# Redesigning a minibinder against a DUF433 protein

The target is a DUF433 domain-containing protein from Cyanobacteriota.

Target sequence: MGLVLKQEKPPLHADETGAVRVGQTRVLLETVVRAFQDGAPPEAIVQSYATLSLSDVYNAIGYYLRHRDAVETYLTQREQLAEAVEQRLDSVQSNLSSIRSRLLAQQNQ

Starting binder sequence: SDEDERRIKKLVRLAKRLIKQNEDDEDDEDIKILKEIVKILEKYYPNDIPLPERAKKFFLERLMDN

Predicted starting complex, target first:
Amino acid sequence: MGLVLKQEKPPLHADETGAVRVGQTRVLLETVVRAFQDGAPPEAIVQSYATLSLSDVYNAIGYYLRHRDAVETYLTQREQLAEAVEQRLDSVQSNLSSIRSRLLAQQNQ
Amino acid sequence: SDEDERRIKKLVRLAKRLIKQNEDDEDDEDIKILKEIVKILEKYYPNDIPLPERAKKFFLERLMDN
Repeated sequence: MGLVLKQEKPPLHADETGAVRVGQTRVLLETVVRAFQDGAPPEAIVQSYATLSLSDVYNAIGYYLRHRDAVETYLTQREQLAEAVEQRLDSVQSNLSSIRSRLLAQQNQ
Repeated sequence: SDEDERRIKKLVRLAKRLIKQNEDDEDDEDIKILKEIVKILEKYYPNDIPLPERAKKFFLERLMDN
């Protein structure tokens, strides 16, 4: 009796906005993939995100490695959202400092 | 992270309070900008839509951290 090889789906779930999470967690695919690209092994990623299973991290990375173009496109779209926000607010940085002071003053109450 | 997520929720709550307290001052440029920030954040919060990590860090570094 030999090993029966079962097909499995990647442990990745997109929500209605297209944001992708790993396993049954709130941890984003981009978080796992960027950590891997920065040199973190799966074991270190799990230590940083205790809700992740090691198998889900390995499978997410495996999916990325098999589907680089699709995942890189997705990652670029996520980065572009952040950059658009930063660009809109870059010219008003002195206002952001003033706003922060007002928010912090309110926090004391 | 979960901590960053909680801090963004706090930021939105504080921002809405400040806007309301100053709603009669149409010349308050800080409030005009803060309204835009809240509009951006409300697309993601509280609807459980994840804000990209870089954007979360941008808002926290500029508006909450010191």

All structures and binding effects described here are computed predictions, not measurements.

## Trial 1: I40E and R54I

The starting binder is the first template, meaning the best design so far. I40E replaces a helix 2 isoleucine resting against target Arg88, while R54I removes a helix 3 arginine that forms salt bridges with target Glu79, Glu83 and Glu86.

With both substitutions, the complex is predicted to be less stable, and the template stands. No reliable pose emerges. Losing a positive charge beside an acidic patch is a plausible cause, but the two effects cannot be separated.

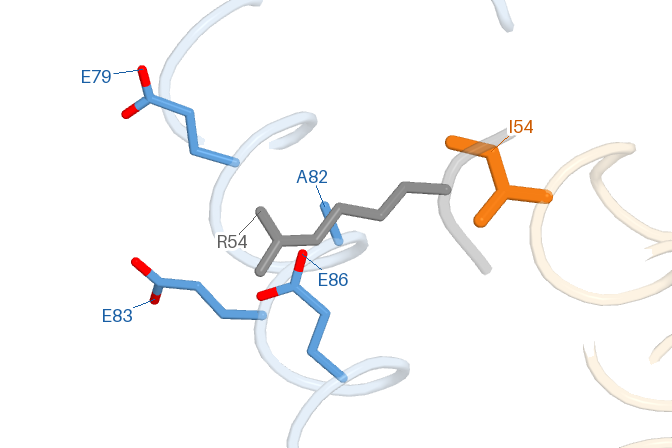
R54I beside target Glu79, Ala82, Glu83 and Glu86, with the old side chain gray, the new one orange and target residues blue. In every panel, a dashed line is a polar contact in that particular model; the text goes by what most predictions agree on, which may be fewer bonds.

## Trial 2: L51M

Binder Leu51, in the loop before helix 3, only grazes target Leu28 and Arg78.

The modelled interface with L51M is better than the template's, and the substitution is carried forward. Methionine brushes the same residues just as lightly, and binder Lys10 loses its hydrogen bond to target Gln107. The contacts do not explain the gain.

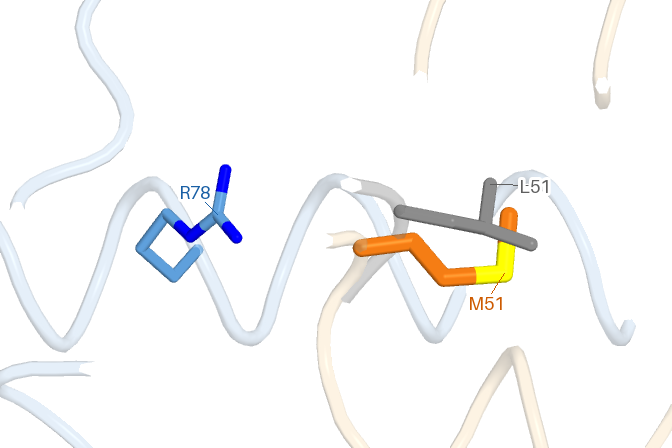
L51M near target Arg78.

## Trial 3: R62K

Binder Arg62, in helix 3, forms a salt bridge with target Asp90 and lies against target Leu96.

Bearing R62K, the binder is predicted to bind less strongly, so the template is unchanged. Lysine keeps both contacts and adds others with target Leu89 and Arg100. The cost may lie elsewhere, as binder Leu18 and Leu34 lose their hold on target Leu103 and Ile99.

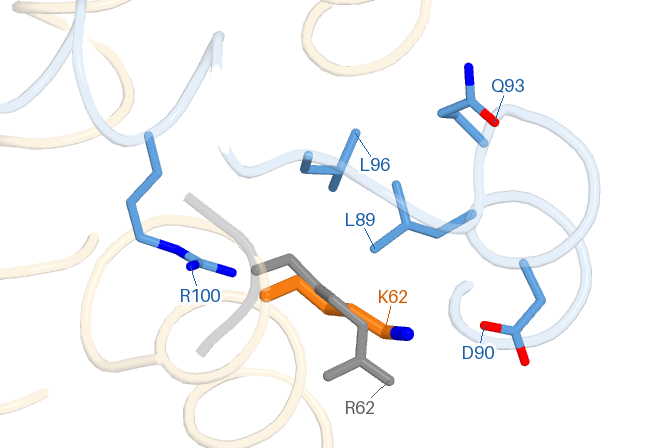
R62K among target Leu89, Asp90, Leu96 and Arg100.

## Trial 4: D48E and R54A

Binder Asp48, in the loop before helix 3, pairs with target Arg26 and hydrogen-bonds through its backbone to target Arg21. Binder Arg54 pairs with target Glu83 and Glu86.

If the binder acquires D48E and R54A, the complex is expected to be less stable, and neither is kept. Glu48 finds no lasting partner, and Ala54 scarcely reaches target Glu86. Both sites lose salt bridges, so either could be responsible.

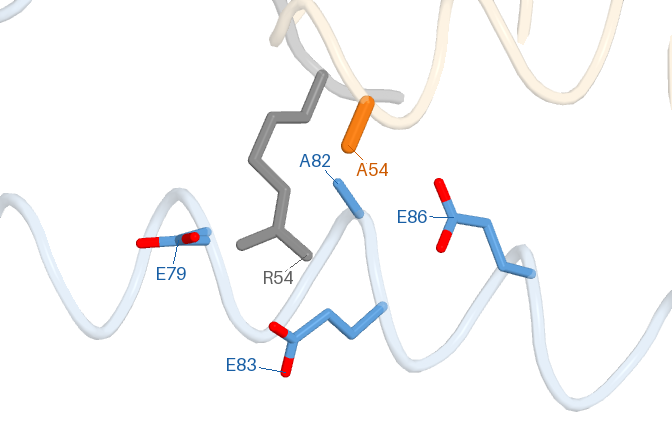
R54A facing target Glu79, Ala82, Glu83 and Glu86.

## Trial 5: L63Y

Binder Leu63, late in helix 3, sits against target Leu96 and Ile99.

The predicted interface improves with L63Y, and this variant becomes the template. Tyrosine retains only the Leu96 contact, while the distant binder residues Ser1 and Asp2 engage target Ser48 and Tyr49. The larger ring may seat the whole binder differently.

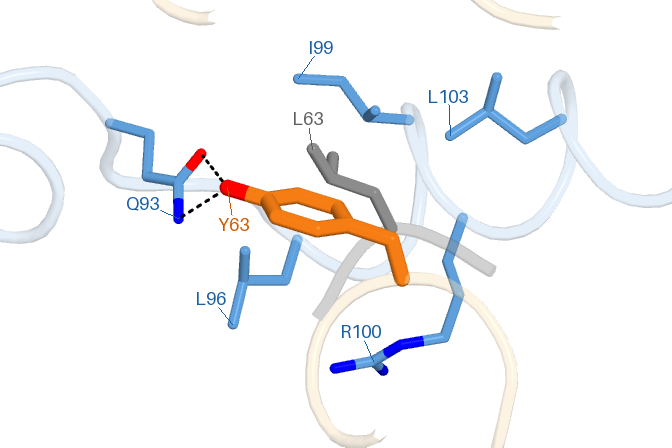
L63Y beside target Leu96, Ile99, Arg100 and Leu103.

## Trial 6: Y63L and N66Q

Y63L removes the binder's ring from target Leu96, and N66Q lengthens its last residue, which leans on target Arg100.

So altered, the binder is predicted to bind far less strongly, and the pair is discarded. Leu63 touches target Leu96, Ile99 and Leu103, whereas Gln66 hardly meets target Arg100. Reversing trial 5 probably explains part of the loss, even though leucine has more neighbors.

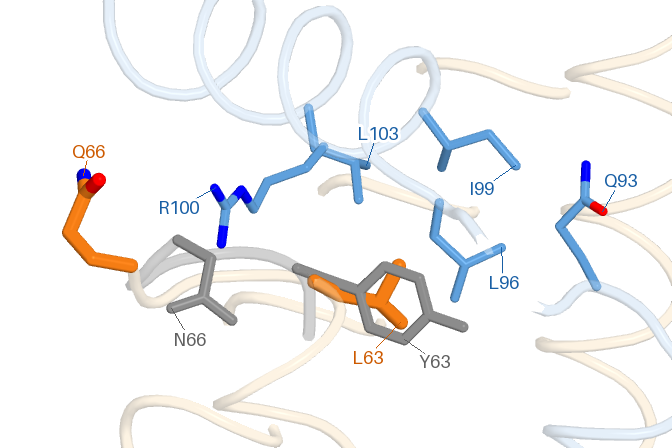
Y63L and N66Q near target Leu96, Ile99, Arg100 and Leu103.

## Trial 7: D48G and F58Y

The backbone of binder Asp48 hydrogen-bonds to target Arg21 and Arg26. Binder Phe58, in helix 3, rests on target Glu86 and Leu89.

With D48G and F58Y, the computed complex is less stable, and the template stands. Tyr58 keeps that packing and adds a hydrogen bond to target Asp90, but Gly48 merely skims target Thr17. Glycine may loosen the loop, although neither substitution is tested alone.

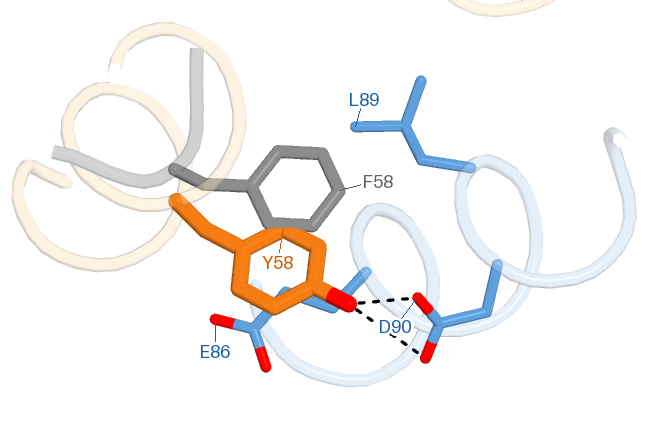
F58Y beside target Glu86, Leu89 and Asp90.

## Trial 8: A15M

Binder Ala15, in helix 1, makes only glancing contact with target Leu103.

The predicted interface with A15M is far worse than the template's, so alanine stays. Methionine presses against Leu103, but the binder's N-terminus leaves target Ser48 and Tyr49. Added bulk may displace the helix rather than fill a cavity.

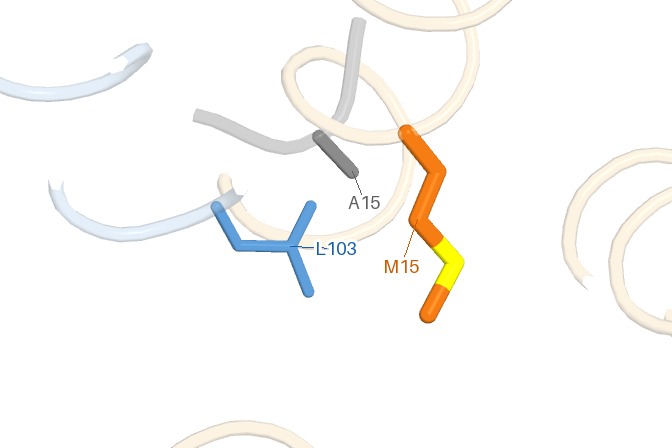
A15M next to target Leu103.

## Trial 9: R62K

R62K returns on the Tyr63 template, where binder Arg62 pairs with target Asp90 and its backbone hydrogen-bonds to target Arg100.

Bearing lysine, the binder is expected to bind about as strongly as before, and the template is retained. Lys62 preserves the salt bridge and touches target Leu96. The contrast with trial 3 suggests that its effect depends on the surrounding sequence.

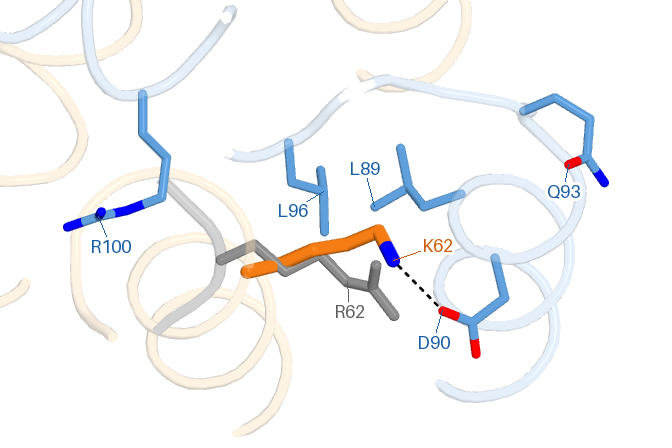
R62K with target Leu89, Asp90, Leu96 and Arg100.

## Trial 10: I33S and R62K

I33S replaces a helix 2 side chain lying against target Gln93 and Ile99, while R62K again alters the partner of target Asp90.

Given both, the complex is predicted to be more stable, and both enter the template. Ser33 hydrogen-bonds to the backbone of target Gln93 and touches target Ser94, while Lys62 behaves as in trial 9. Since lysine alone is about neutral, serine probably drives the gain, its small hydroxyl suiting the target's polar loop.

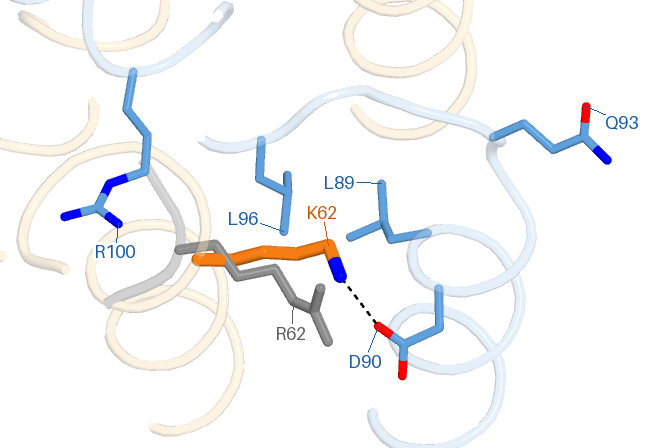
R62K near target Asp90, Gln93 and Leu96.

## Trial 11: Y45N

Binder Tyr45, in the loop after helix 2, leans on target Val85.

The modelled interface with Y45N is much worse, and tyrosine is retained. Asparagine makes no lasting contact, and the binder's N-terminal contacts with target Ser48 and Tyr49 disappear. A short polar side chain presumably cannot cover the valine.

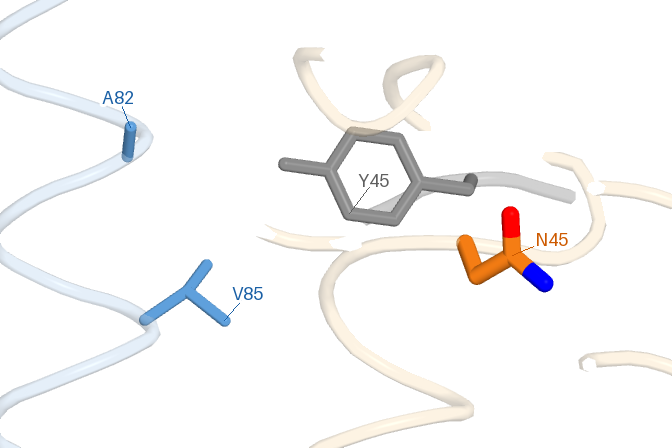
Y45N near target Ala82 and Val85.

## Trial 12: S1I and Y44D

The backbone of binder Ser1 hydrogen-bonds to target Tyr49. Binder Tyr44, ending helix 2, covers target Leu81 and Val85 and hydrogen-bonds to target Arg88.

Carrying S1I and Y44D, the binder is predicted to bind far more weakly, and both are dropped. Ile1 just brushes target Thr51, and Asp44 has no stable partner. A short acid probably suits the hydrophobic patch poorly, though S1I may contribute.

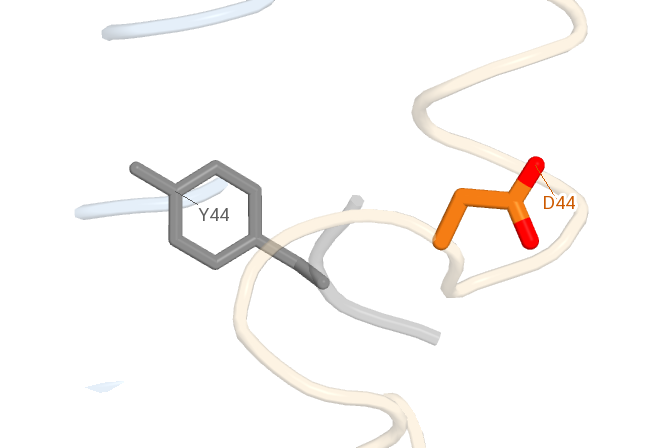
Y44D with the old binder laid onto the new pose and no target residue near enough to draw.

## Trial 13: Y45L

Y45L exchanges the binder's ring on target Val85 for an aliphatic side chain.

With leucine here, the complex is expected to be far less stable, so the template stands. Like asparagine, leucine makes no persistent contact, and the same N-terminal contacts vanish. Hydrophobicity alone seems insufficient, and the position may need tyrosine's reach or shape.

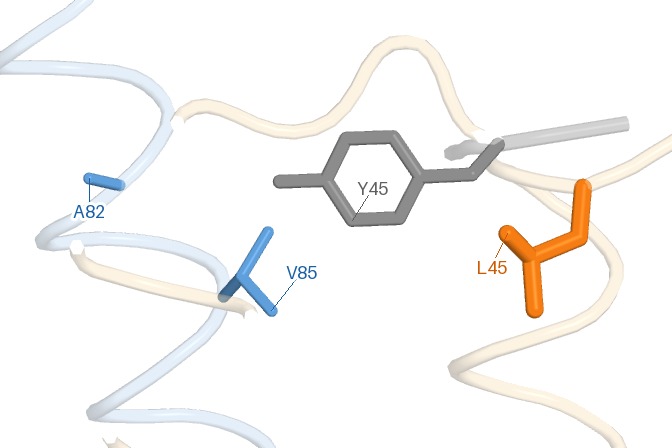
Y45L near target Ala82 and Val85.

## Trial 14: D2Y

Binder Asp2, opening helix 1, touches target Tyr49 and hydrogen-bonds with the target backbone at Ser48 and Ala50.

The predicted interface with D2Y roughly equals the template's, and aspartate stays. Tyrosine loses these contacts, and binder Ser1 loses its hydrogen bond. These interactions therefore look dispensable, and their loss alone is unlikely to explain the earlier declines.

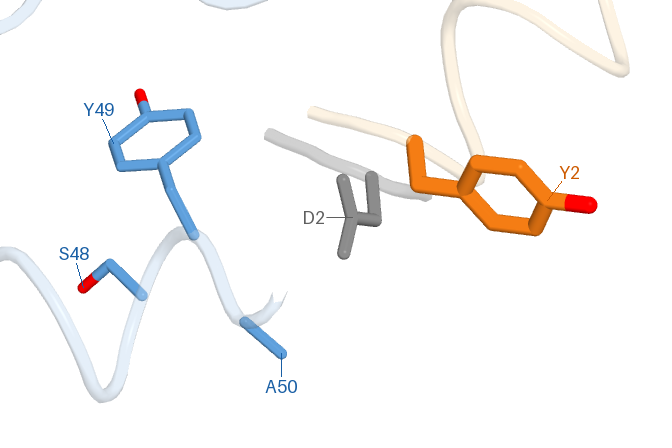
D2Y beside target Ser48, Tyr49 and Ala50.

## Trial 15: M64Y

Binder Met64, near the end of helix 3, lightly touches target Arg100 and Gln107.

Bearing M64Y, the binder has essentially unchanged predicted affinity, and the substitution is not adopted. Tyrosine hydrogen-bonds to target Gln107, but this bond may merely replace one with water.

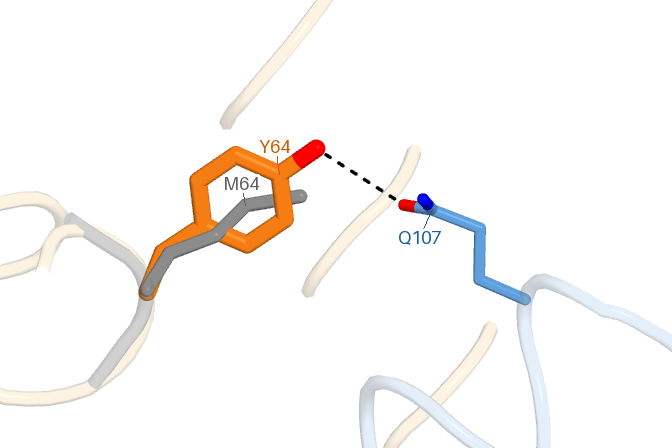
M64Y next to target Gln107.

## Trial 16: Y44F

Y44F removes the hydroxyl from binder Tyr44, which hydrogen-bonds to target Arg88 and covers target Leu81 and Val85.

With phenylalanine, the complex is predicted to be about as stable, and the template is unchanged. Only the contact with target Val85 survives at this position. Read alongside trial 12, this suggests that the ring matters more than the hydroxyl.

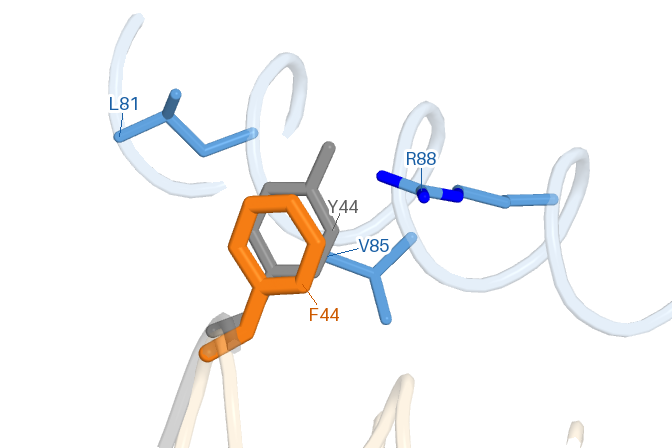
Y44F beside target Leu81, Val85 and Arg88.

## Trial 17: A15E and N66T

Binder Ala15 grazes target Leu103, and the backbone of binder Asn66 hydrogen-bonds to target Arg100.

The computed interface with A15E and N66T is far worse, and neither is kept. Glu15 lies against target Arg100, Thr66 has no regular partner, and binder Ile31 now meets target Leu103. As in trial 8, a larger residue 15 may shift the binder, although N66T could share the cost.

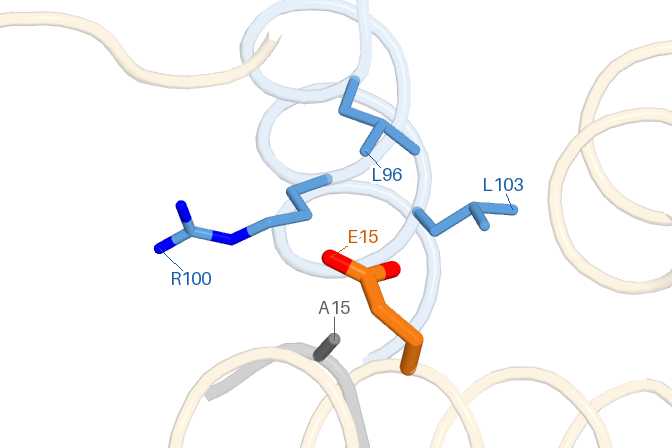
A15E among target Leu96, Arg100 and Leu103.

## Trial 18: L11V and N66D

L11V shortens a helix 1 residue that just reaches target Leu103, and N66D places an acid at the terminal position bonded to target Arg100.

With both, the binder is expected to bind with similar strength, and the template stands. Val11 loses contact, while Asp66 forms a salt bridge with target Arg100. The effects may be small or may cancel.

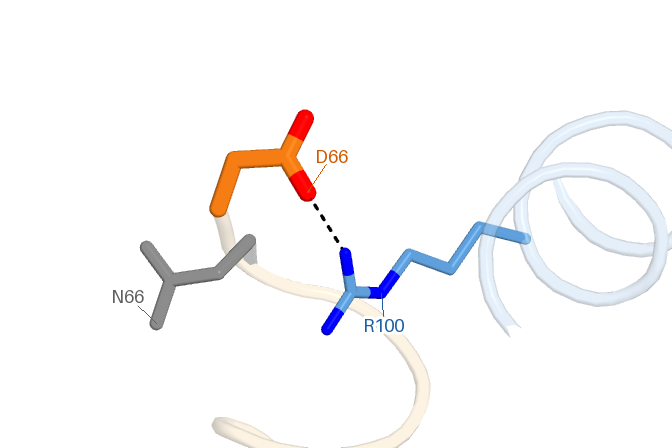
N66D next to target Arg100.

## Trial 19: Y63Q

Y63Q replaces the binder's ring on target Leu96 with a flexible amide.

If the binder acquires glutamine, the complex is predicted to be far less stable, so tyrosine stays. The pose is too uncertain to assign contacts, but the result fits a preference for a large aromatic side chain here.

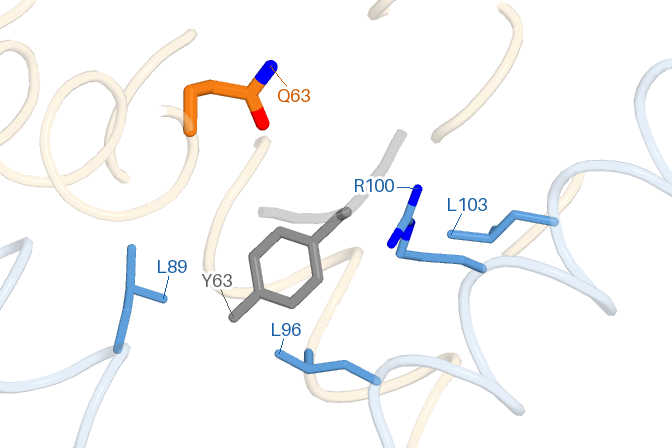
Y63Q laid onto the earlier design's pose, with target Leu89, Leu96, Arg100 and Leu103.

## What the target wants from a binder

The best design comes from trial 10 and carries I33S, L51M, R62K and L63Y. It is predicted to bind far better than the starting binder, with a confidently modelled interface.

Final binder sequence: SDEDERRIKKLVRLAKRLIKQNEDDEDDEDIKSLKEIVKILEKYYPNDIPMPERAKKFFLEKYMDN

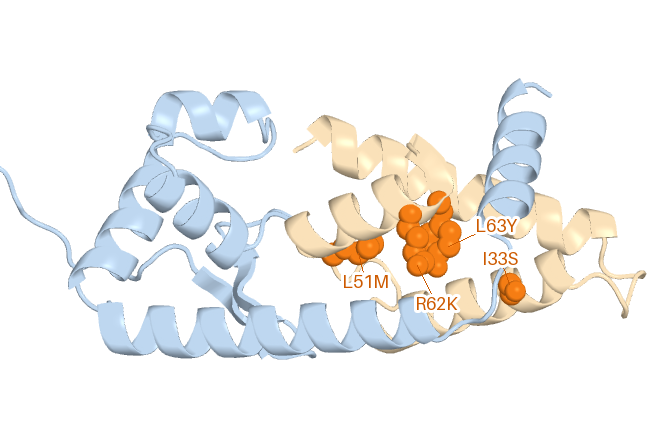
The final complex, with the target pale blue, the binder pale orange and side chains that differ from the start as orange spheres.

The predictions favor aromatic binder residues on the target's hydrophobic helical surfaces: Tyr63 on Leu96, Tyr45 on Val85, and tyrosine or phenylalanine at position 44, also on Val85. They favor methionine at binder position 51, for unclear reasons, and probably serine at 33, beside the target's Gln93 backbone. Positive charges face the target's acids, with binder Arg54 at Glu83 and Glu86, and lysine or arginine at 62, depending on context, at Asp90.

The predictions disfavor enlarging binder Ala15 or giving up the rings at 45 and 63. Replacing Asp48 or Arg54, or putting an acid at 44, also looks costly, though only paired substitutions support this. Extra polar bonds from binder positions 64 and 66 bring no evident predicted gain.